User: My target is the RNA-binding protein PNO1: MAEAQSSSVTKESSSESSKMDLDTKKGDGEFTKVEKKVSRKRKHDGAEAMDTDKPTKRPSFPPISPDKLLEGKVDLRKIPVPPNRYTPLKENWMKIYTPVVEHLKLQIRFNLRTRHVEIKSCKETRDVGALQKGADFVRAFTLGFDVEDALALVRLDDLFLESFEVADVKASLKGEHLSRAIGRIAGKGGKTKFTIENVTKTRIVLADTKIHLLGSFQNIKTARTAICNLILGSPPSKVYGQMRAVAARSAERF

My starting design is a 66-residue minibinder: SREADKEYLASQLQMRADRLKELAREIAAAGGKDPELIEKFRLNLENFQITLGDYNRLFVPGYKPQ

Predicted starting complex, target first:
């Protein structure tokens, strides 16, 4: 945890803030291995470490062997937090921290300089998939899901995140036509989106031109089909009928 | 801002200290030997120490970790 820059000592001191209510022992700063790519770049092999530390903008779940590799280098996930989610993250931090630490048995921190949430396995981590669950939970939150909805990714094994652009469905949509397509997905007062969520048992985030879905694999497919049909111009009543029929057939099989 | 970041970390340290106190009370109520509660306490303490180190490194002048 040596702040790799060793520039951790700053003169940013506020005299009134020096009266801390925390009666805590002085920290040992053991979290210095985070993204400290700088501390070892001058020799050979710097490129290998850089590839390992690449941001996971749209990662498939890379295979990791947490017990056999260097814990600080391979068992670390870094999730960037977009600016519009920074305040919600700060306000909800304990709701995110507690499940990650206490249920998944991971280490977690928010790196204020990089604006990344960093999650690391430790010796107490027992579940092979815990690191991936923690990363998915935090990523869902950064995409715009409420913490309570995203928490299902920690508790359940068969939930997924899927994202796509509105333009992926109909590339000719631009400008006001794109905005109107997004409006059709939300519906008046958000009612269309809410109906899709309830019928398909999914959660949907509309972020600018991007659509994020949270749910089981089959439920996401049903919700995605409904959304695509709305983008292509189908009336909501027709979309709802088709969506309910598909959901009913899926329930019979399971 | 830098001062807002300092206050944020300080508030987070306070809330985590409160969680540690709560866990200490739960451990005592369970007879002091519940291994799951003790593990939760250890995990929370480790995470607290990580954030405390970050706070000291960023905001305590002259701090030098050993």
């Amino acid at each position: 945890m040596a702040e790799a820059q060793s520039s951790s000592v700053t003169k940013e001191s506020s005299s009134e803030s020096s009266k801390m209510d925390l009666d805590t022992k002085k920290g040992d700063g053991e979290f210095t291995k985070v993204e400290k790519k700088v501390s070892r770049k001058r020799k050979h092999d710097g490129a290998e470490a850089m590839d390992t530390d690449k941001p996971t903008k749209r990662p498939s779940f890379p295979p990791i062997s947490p017990d056999k590799l260097l814990e600080g280098k391979v068992d670390l996930r870094k999730i960037p937090v977009p600016p519009n989610r920074y305040t919600p993250l700060k306000e909800n931090w304990m709701k995110i921290y507690t499940p990650v630490v206490e249920h998944l048995k991971l280490q977690i921190r928010f790196n204020l300089r990089t604006r990344h949430v960093e999650i690391k396995s430790c010796k107490e981590t027992r579940d092979v998939g815990a690191l991936q669950k923690g990363a998915d939970f935090v990523r869902a939150f950064t995409l715009g899901f409420d913490v309570e909805d995203a928490l299902a990714l920690v508790r359940l094994d068969d939930l997924f995140l899927e994202s796509f652009e509105v333009a992926d469905v109909k590339a000719s949509l631009k400008g006001e036509h794109l905005s109107r397509a997004i409006g059709r997905i939300a519906g008046k007062g958000g009612k269309t989106k809410f109906t899709i969520e309830n019928v398909t048992k999914t959660r949907i985030v509309l972020a600018d031109t991007k659509i994020h879905l949270l749910g089981s694999f089959q439920n996401i497919k049903t919700a995605r089909t409904a959304i695509c049909n709305l983008i292509l111009g189908s009336p909501p009543s027709k979309v709802y009928g088709q969506m309910r029929a598909v959901a009913a057939r899926s329930a019979e099989r399971f | 801002s830098r001062e807002a970041d300092k206050e944020y970390l300080a508030s987070q340290l306070q809330m985590r200290a409160d969680r540690l106190k709560e866990l200490a009370r739960e451990i005592a109520a369970a007879g002091g030997k519940d291994p799951e509660l003790i593990e939760k306490f250890r995990l929370n303490l480790e995470n607290f120490q990580i954030t405390l180190g970050d706070y000291n490194r960023l905001f305590v002048p002259g701090y030098k970790p050993q």

How does it sit on the target?

Expert: The structures and effects that follow are a model's predictions, plausible but not measured. The binder uses two helices. On helix 1, D5 and L9 touch target L112, while Y8, Q12, M15 and R16 lie along target K90, W93, M94 and Y97. On helix 2, N44 hydrogen-bonds to target Y97 and E102, and N47 to the backbone of target I108. Binder R19, E39, R42 and D54 form salt bridges with target E102, K105, E124 and R109, respectively.

User: Let's call the best design at each point the parent. What do the binder swaps D5L, A10S and D54S do together?

Expert: D5 rests against target L112, A10 has no stable contact, and D54 pairs with target R109. Predicted affinity is lower. The variant has no reliable pose, so blaming the loss of two acidic groups is only a guess.

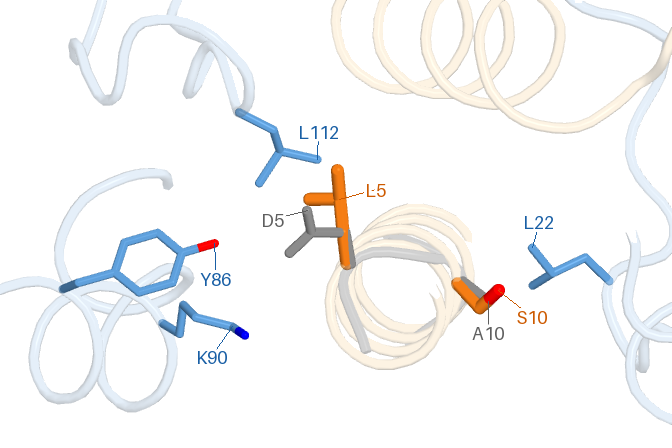
D5L and A10S overlaid on the parent's pose near target Y86, K90 and L112, with old side chains gray, new ones orange and target residues blue. The close-ups each come from a single predicted structure, whose polar contacts are dashed; the text counts only contacts that most of the models share.

User: What about E39D, L45P and N47T?

Expert: On helix 2, E39 pairs with target K105, L45 has no regular partner, and N47 sits against target Y97, V101 and Q107. The swaps are predicted to diminish binding. The new contacts are uncertain. Proline tends to disrupt helices, though the shorter side chains at 39 and 47 could also matter.

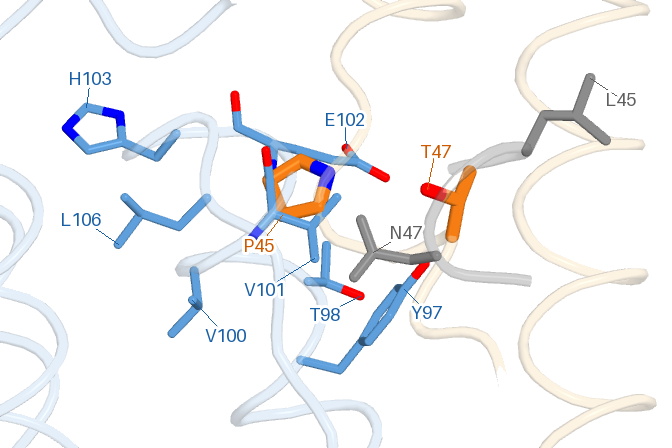
N47T and L45P overlaid on the parent's pose near target Y97, V101 and E102.

User: And A4Q, R42H and N47H?

Expert: A4 grazes target K90, R42 pairs with target E124, and N47 bonds to the target backbone. Predicted affinity is lower, with no dependable placement. Histidine may fit poorly where asparagine sits, but the swaps cannot be separated.

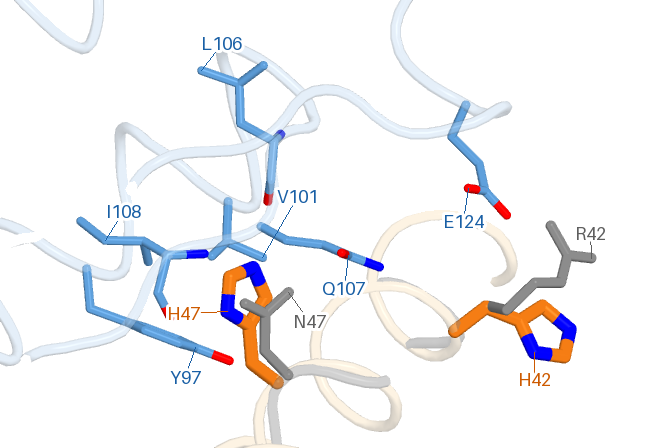
N47H and R42H overlaid on the parent's pose near target Y97, I108 and E124.

User: What does L43E do alone?

Expert: Binder L43 lies against target K105 and E124. Predicted affinity is about the same, so the parent stays. The binder adopts a different pose, however, with E43 forming a salt bridge to target K210 near the like-charged E165. This says little about whether glutamate suits the original site.

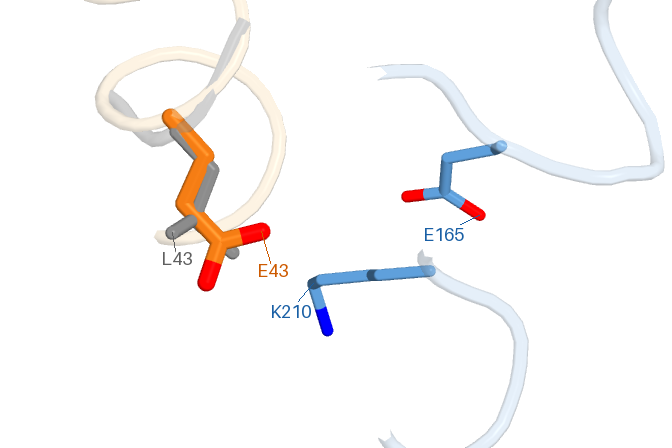
L43E near target E165 and K210, with the parent overlaid on the new pose.

User: How about G53R?

Expert: G53, on helix 2, makes no consistent target contact. The swap is predicted to diminish binding. No trustworthy pose emerges, and the contacts do not explain the result.

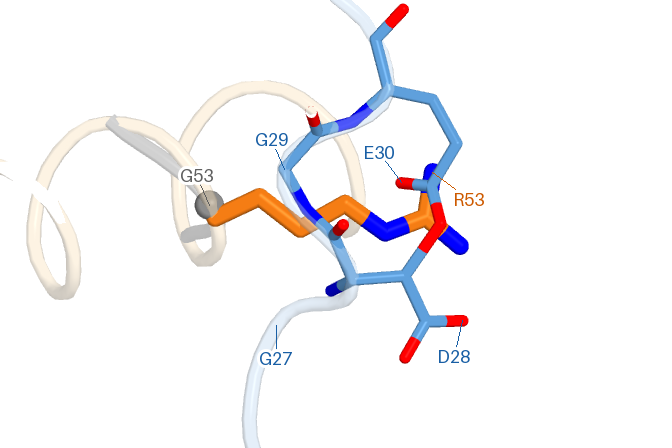
G53R overlaid on the parent's pose near target D28 and E30.

User: What happens with A10L, E39R and L58F?

Expert: A10 has no regular partner, E39 pairs with target K105, and L58 brushes target L112 and R113. Predicted affinity is lower, and the placement is unresolved. Putting a positive charge beside target K105 is one possible cause.

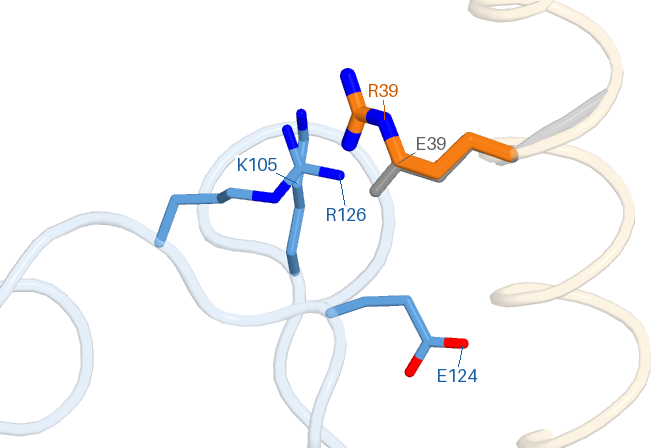
E39R overlaid on the parent's pose near target K105, E124 and R126.

User: And M15Q, K40T and D54E?

Expert: M15 touches target M94, K40 just reaches target E102, and D54 pairs with target R109. This combination is predicted to diminish binding. Without a reliable pose, a lost nonpolar contact between the methionines is only one candidate explanation.

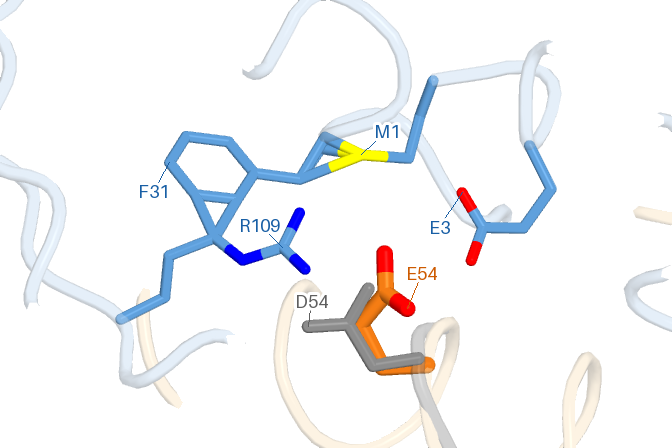
D54E overlaid on the parent's pose near target F31 and R109.

User: What does Q12L do?

Expert: Q12, on helix 1, lies against target W93. Predicted affinity is much higher, and this variant becomes the parent. L12 touches both W93 and F110 of the target. The pose shifts, letting binder Y8 contact target Y86 and hydrogen-bond to its backbone, while binder M15 reaches target K90. Leucine probably suits this aromatic patch because it can be buried without the cost of stripping water from an amide.

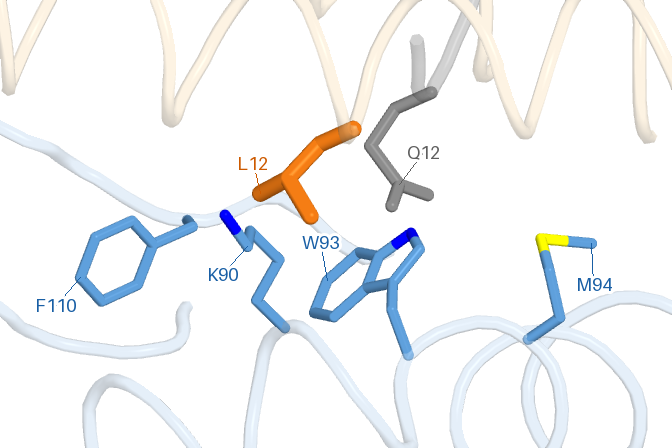
Q12L beside target K90, W93, M94 and F110.

User: What about N44M on that parent?

Expert: Binder N44 hydrogen-bonds to target Y97 and E102. The swap is predicted to diminish binding sharply. No clear pose results, plausibly because methionine cannot replace the amide's hydrogen bonds.

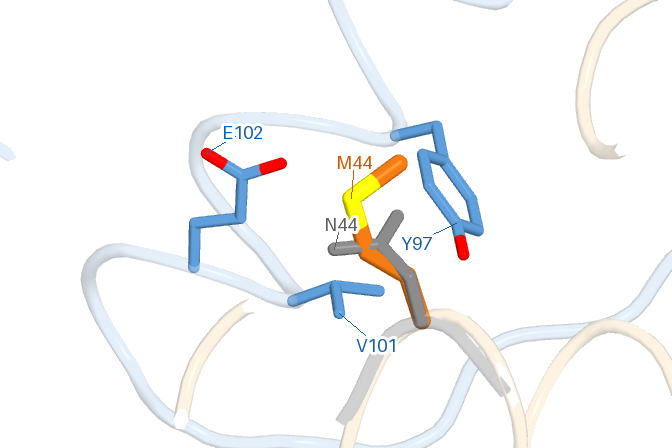
N44M overlaid on the parent's pose near target Y97, V101 and E102.

User: And Y8V?

Expert: Binder Y8 touches target Y86, K90 and F110, and bonds to the Y86 backbone. With valine, predicted affinity is lower. V8 touches only target Y86, while binder L12 loses target F110 and binder M15 loses target K90. Valine seems too small to span the patch the ring covers.

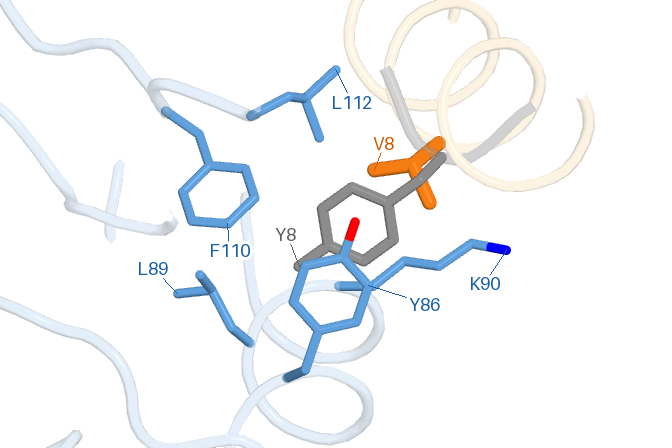
Y8V beside target Y86, K90 and F110.

User: What does D5L do by itself?

Expert: In this parent, D5 touches target L112 and forms a salt bridge with target R115. Predicted affinity is far lower, with no settled pose. Leucine might seem a good neighbor for target L112, but the charge pair is probably worth more.

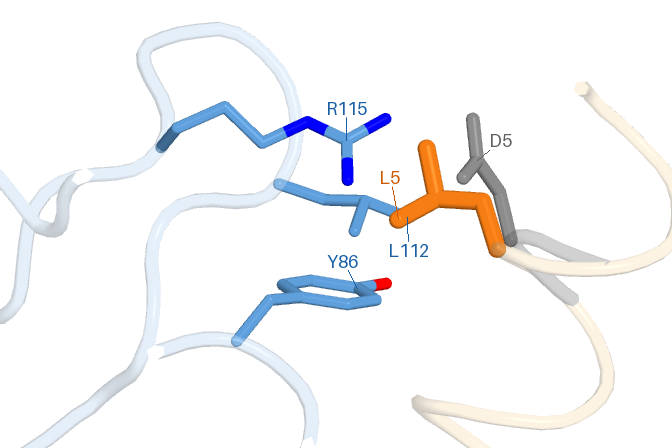
D5L overlaid on the parent's pose near target Y86, L112 and R115.

User: And D5L combined with K40L and D54G?

Expert: Binder D5, K40 and D54 contact target R115, E102 and R109, respectively. These swaps are predicted to diminish binding greatly, and the new contacts are uncertain. D5L alone already gives a large drop, so this reveals little about the other two.

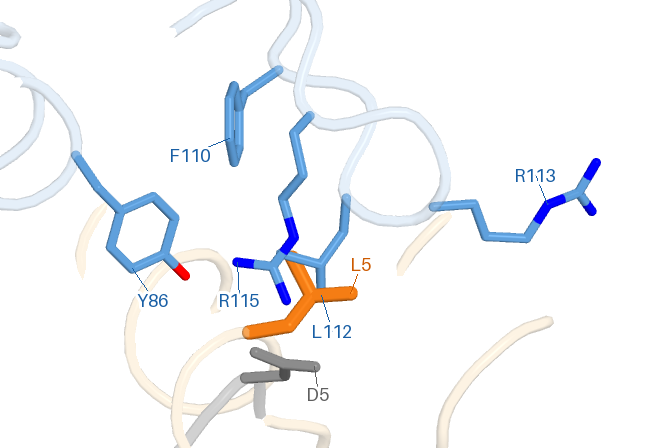
D5L overlaid on the parent's pose near target L112, R113 and R115.

User: How about R19Q, N44R and N47W?

Expert: R19 pairs with target E102, N44 bonds to target Y97 and E102, and N47 bonds to the backbone of target I108. Predicted affinity is much lower. The variant cannot be placed reliably. Bulky replacements for both asparagines may disrupt the polar network, and losing the charge at 19 could contribute.

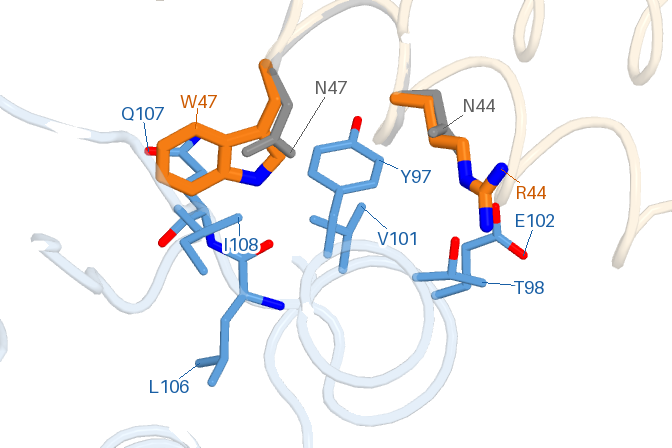
N47W and N44R overlaid on the parent's pose near target Y97, E102 and I108.

User: What about Y8F, R16Y and L58Y?

Expert: Y8 bonds to the backbone of target Y86. R16 touches target Y97 and bonds to the backbone of target I108, and L58 rests on target L112 and R113. Together the swaps are predicted to boost binding greatly, making this the parent, with Q12L retained.

F8 contacts target K90, W93 and F110. Y16 hydrogen-bonds to target W93 and lies against target M94 and Y97, while Y58 touches target L112. Binder E39 gains a salt bridge to target R126, although binder L12 loses target F110 and binder M15 loses target K90 and W93. Aromatic packing around W93 may explain the gain, but no single swap can take the credit.

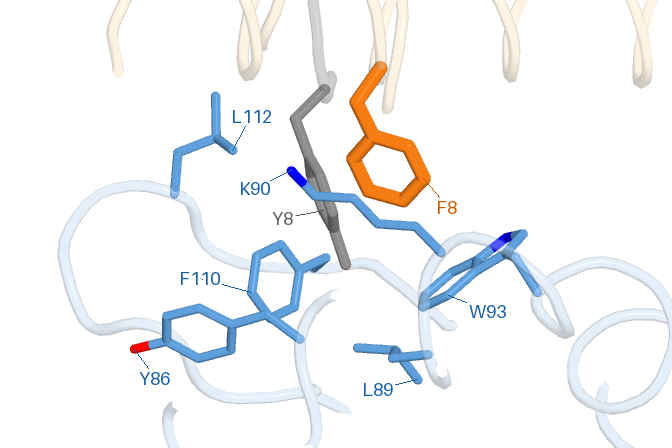
Y8F beside target Y86, K90, W93 and F110.

User: What does N44S do here?

Expert: Binder N44 still links target Y97 and E102. Predicted affinity is lower. S44 keeps only the Y97 bond. Binder F8 also loses target W93, although binder D5 and K40 gain contacts with target Y86 and E102. Serine is probably too short to reach both partners, which fits the methionine result in pointing to a need for those hydrogen bonds.

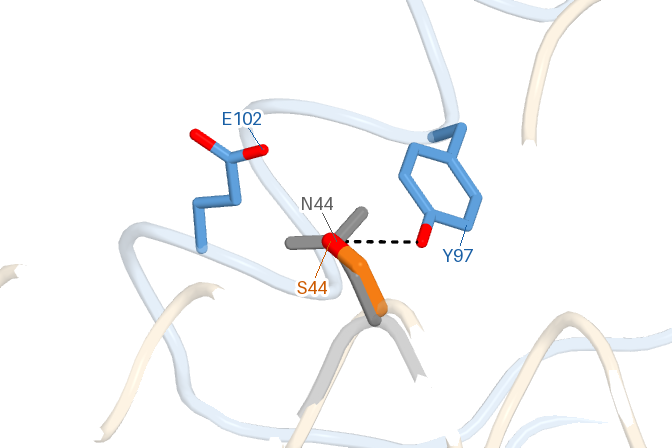
N44S beside target Y97 and E102.

User: And Y16F?

Expert: Binder Y16 bonds to target W93 and lies against target M94 and Y97. Removing its hydroxyl is predicted to diminish binding severely. F16 keeps the M94 and Y97 contacts but loses the hydrogen bond, and the pose shifts, with binder D5 gaining a salt bridge to target K90. Since only the hydroxyl differs, its bond likely helps hold helix 1 in place.

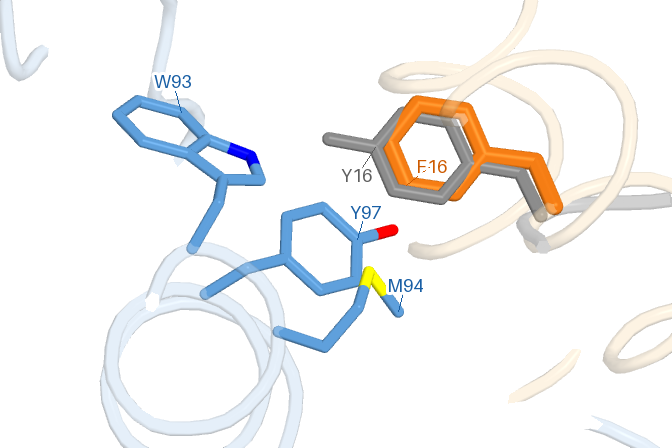
Y16F near target W93, M94 and Y97, with the parent overlaid on the new pose.

User: How about D54Q?

Expert: Binder D54 pairs with target R109. Predicted affinity is essentially unchanged, and the parent is kept. In a shifted pose, Q54 hydrogen-bonds to the backbone of target F110, while binder K40 and N47 gain contacts with target E102 and Q107. These may offset the lost salt bridge.

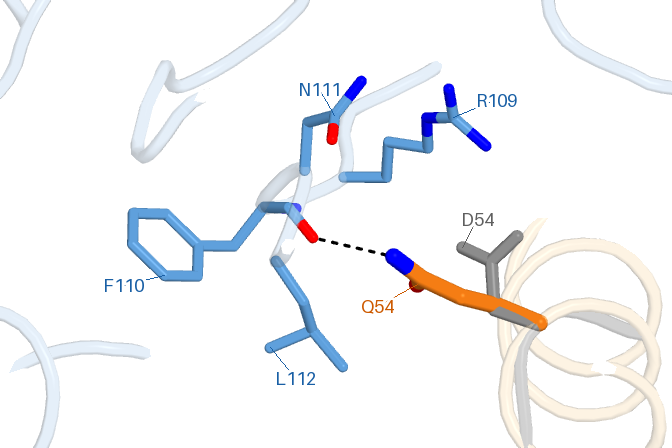
D54Q near target R109 and F110, with the parent overlaid on the new pose.

User: What happens with E22Q, N44S and E46R?

Expert: E22 has no stable contact, N44 bonds to target Y97 and E102, and E46 sits near the like-charged target E124. Predicted affinity is lower. Q22 still has no partner, and S44 bonds only to target Y97. R46 pairs with target E124 and touches target Q107, but approaches the positive target K123. Binder N47 and I50 lose contacts with target V101 and Q107, respectively. N44S is unfavorable alone and could account for the drop, leaving the value of E46R unknown.

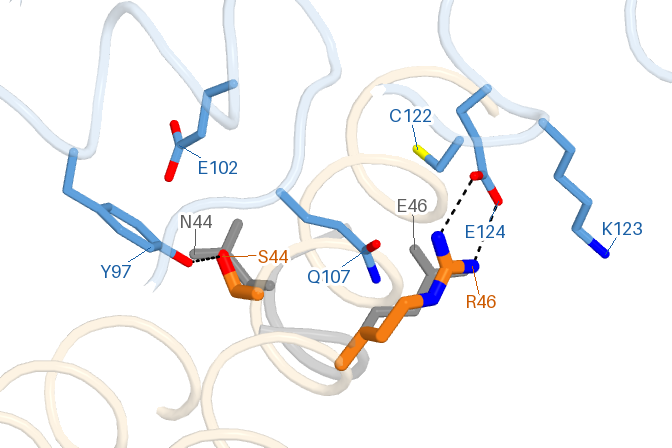
E46R and N44S beside target Y97, E102, K123 and E124.

User: Which design comes out best overall?

Expert: The one carrying Y8F, Q12L, R16Y and L58Y: SREADKEFLASLLQMYADRLKELAREIAAAGGKDPELIEKFRLNLENFQITLGDYNRYFVPGYKPQ

Its predicted affinity is far higher than the starting design's, and its interface is modelled with confidence.

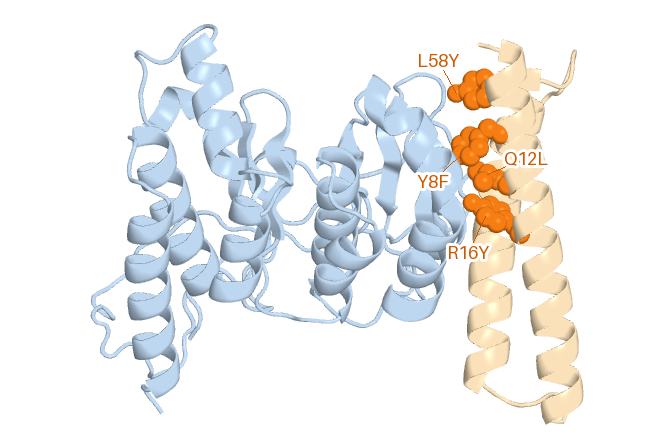
The final complex, with the target pale blue, the binder pale orange and the side chains of Y8F, Q12L, R16Y and L58Y as orange spheres.

User: So what does this target want from a binder?

Expert: The predictions favor nonpolar cover around target W93 and F110, with an aromatic ring at binder position 8 and leucine at 12. At 16 they favor tyrosine, whose hydroxyl bonds to target W93. They also favor aspartate at binder position 5, facing target R115, and asparagine at 44, reaching both Y97 and E102 of the target.

Binder N47 bonds to the target backbone, and binder R19 and E39 complement target E102 and K105, though these are only swapped alongside other residues. Binder L9, Y58 and F59 cover target L112, with their individual value untested. Position 54 accepts either aspartate or glutamine.

The predictions argue against shrinking binder position 8 to valine, removing the hydroxyl at 16, shortening 44 to serine or putting arginine at 53. They also discourage nonpolar replacements at 5 and 44: added hydrophobicity appears to help against the aromatic patch, but to hurt where it displaces a well-matched polar contact.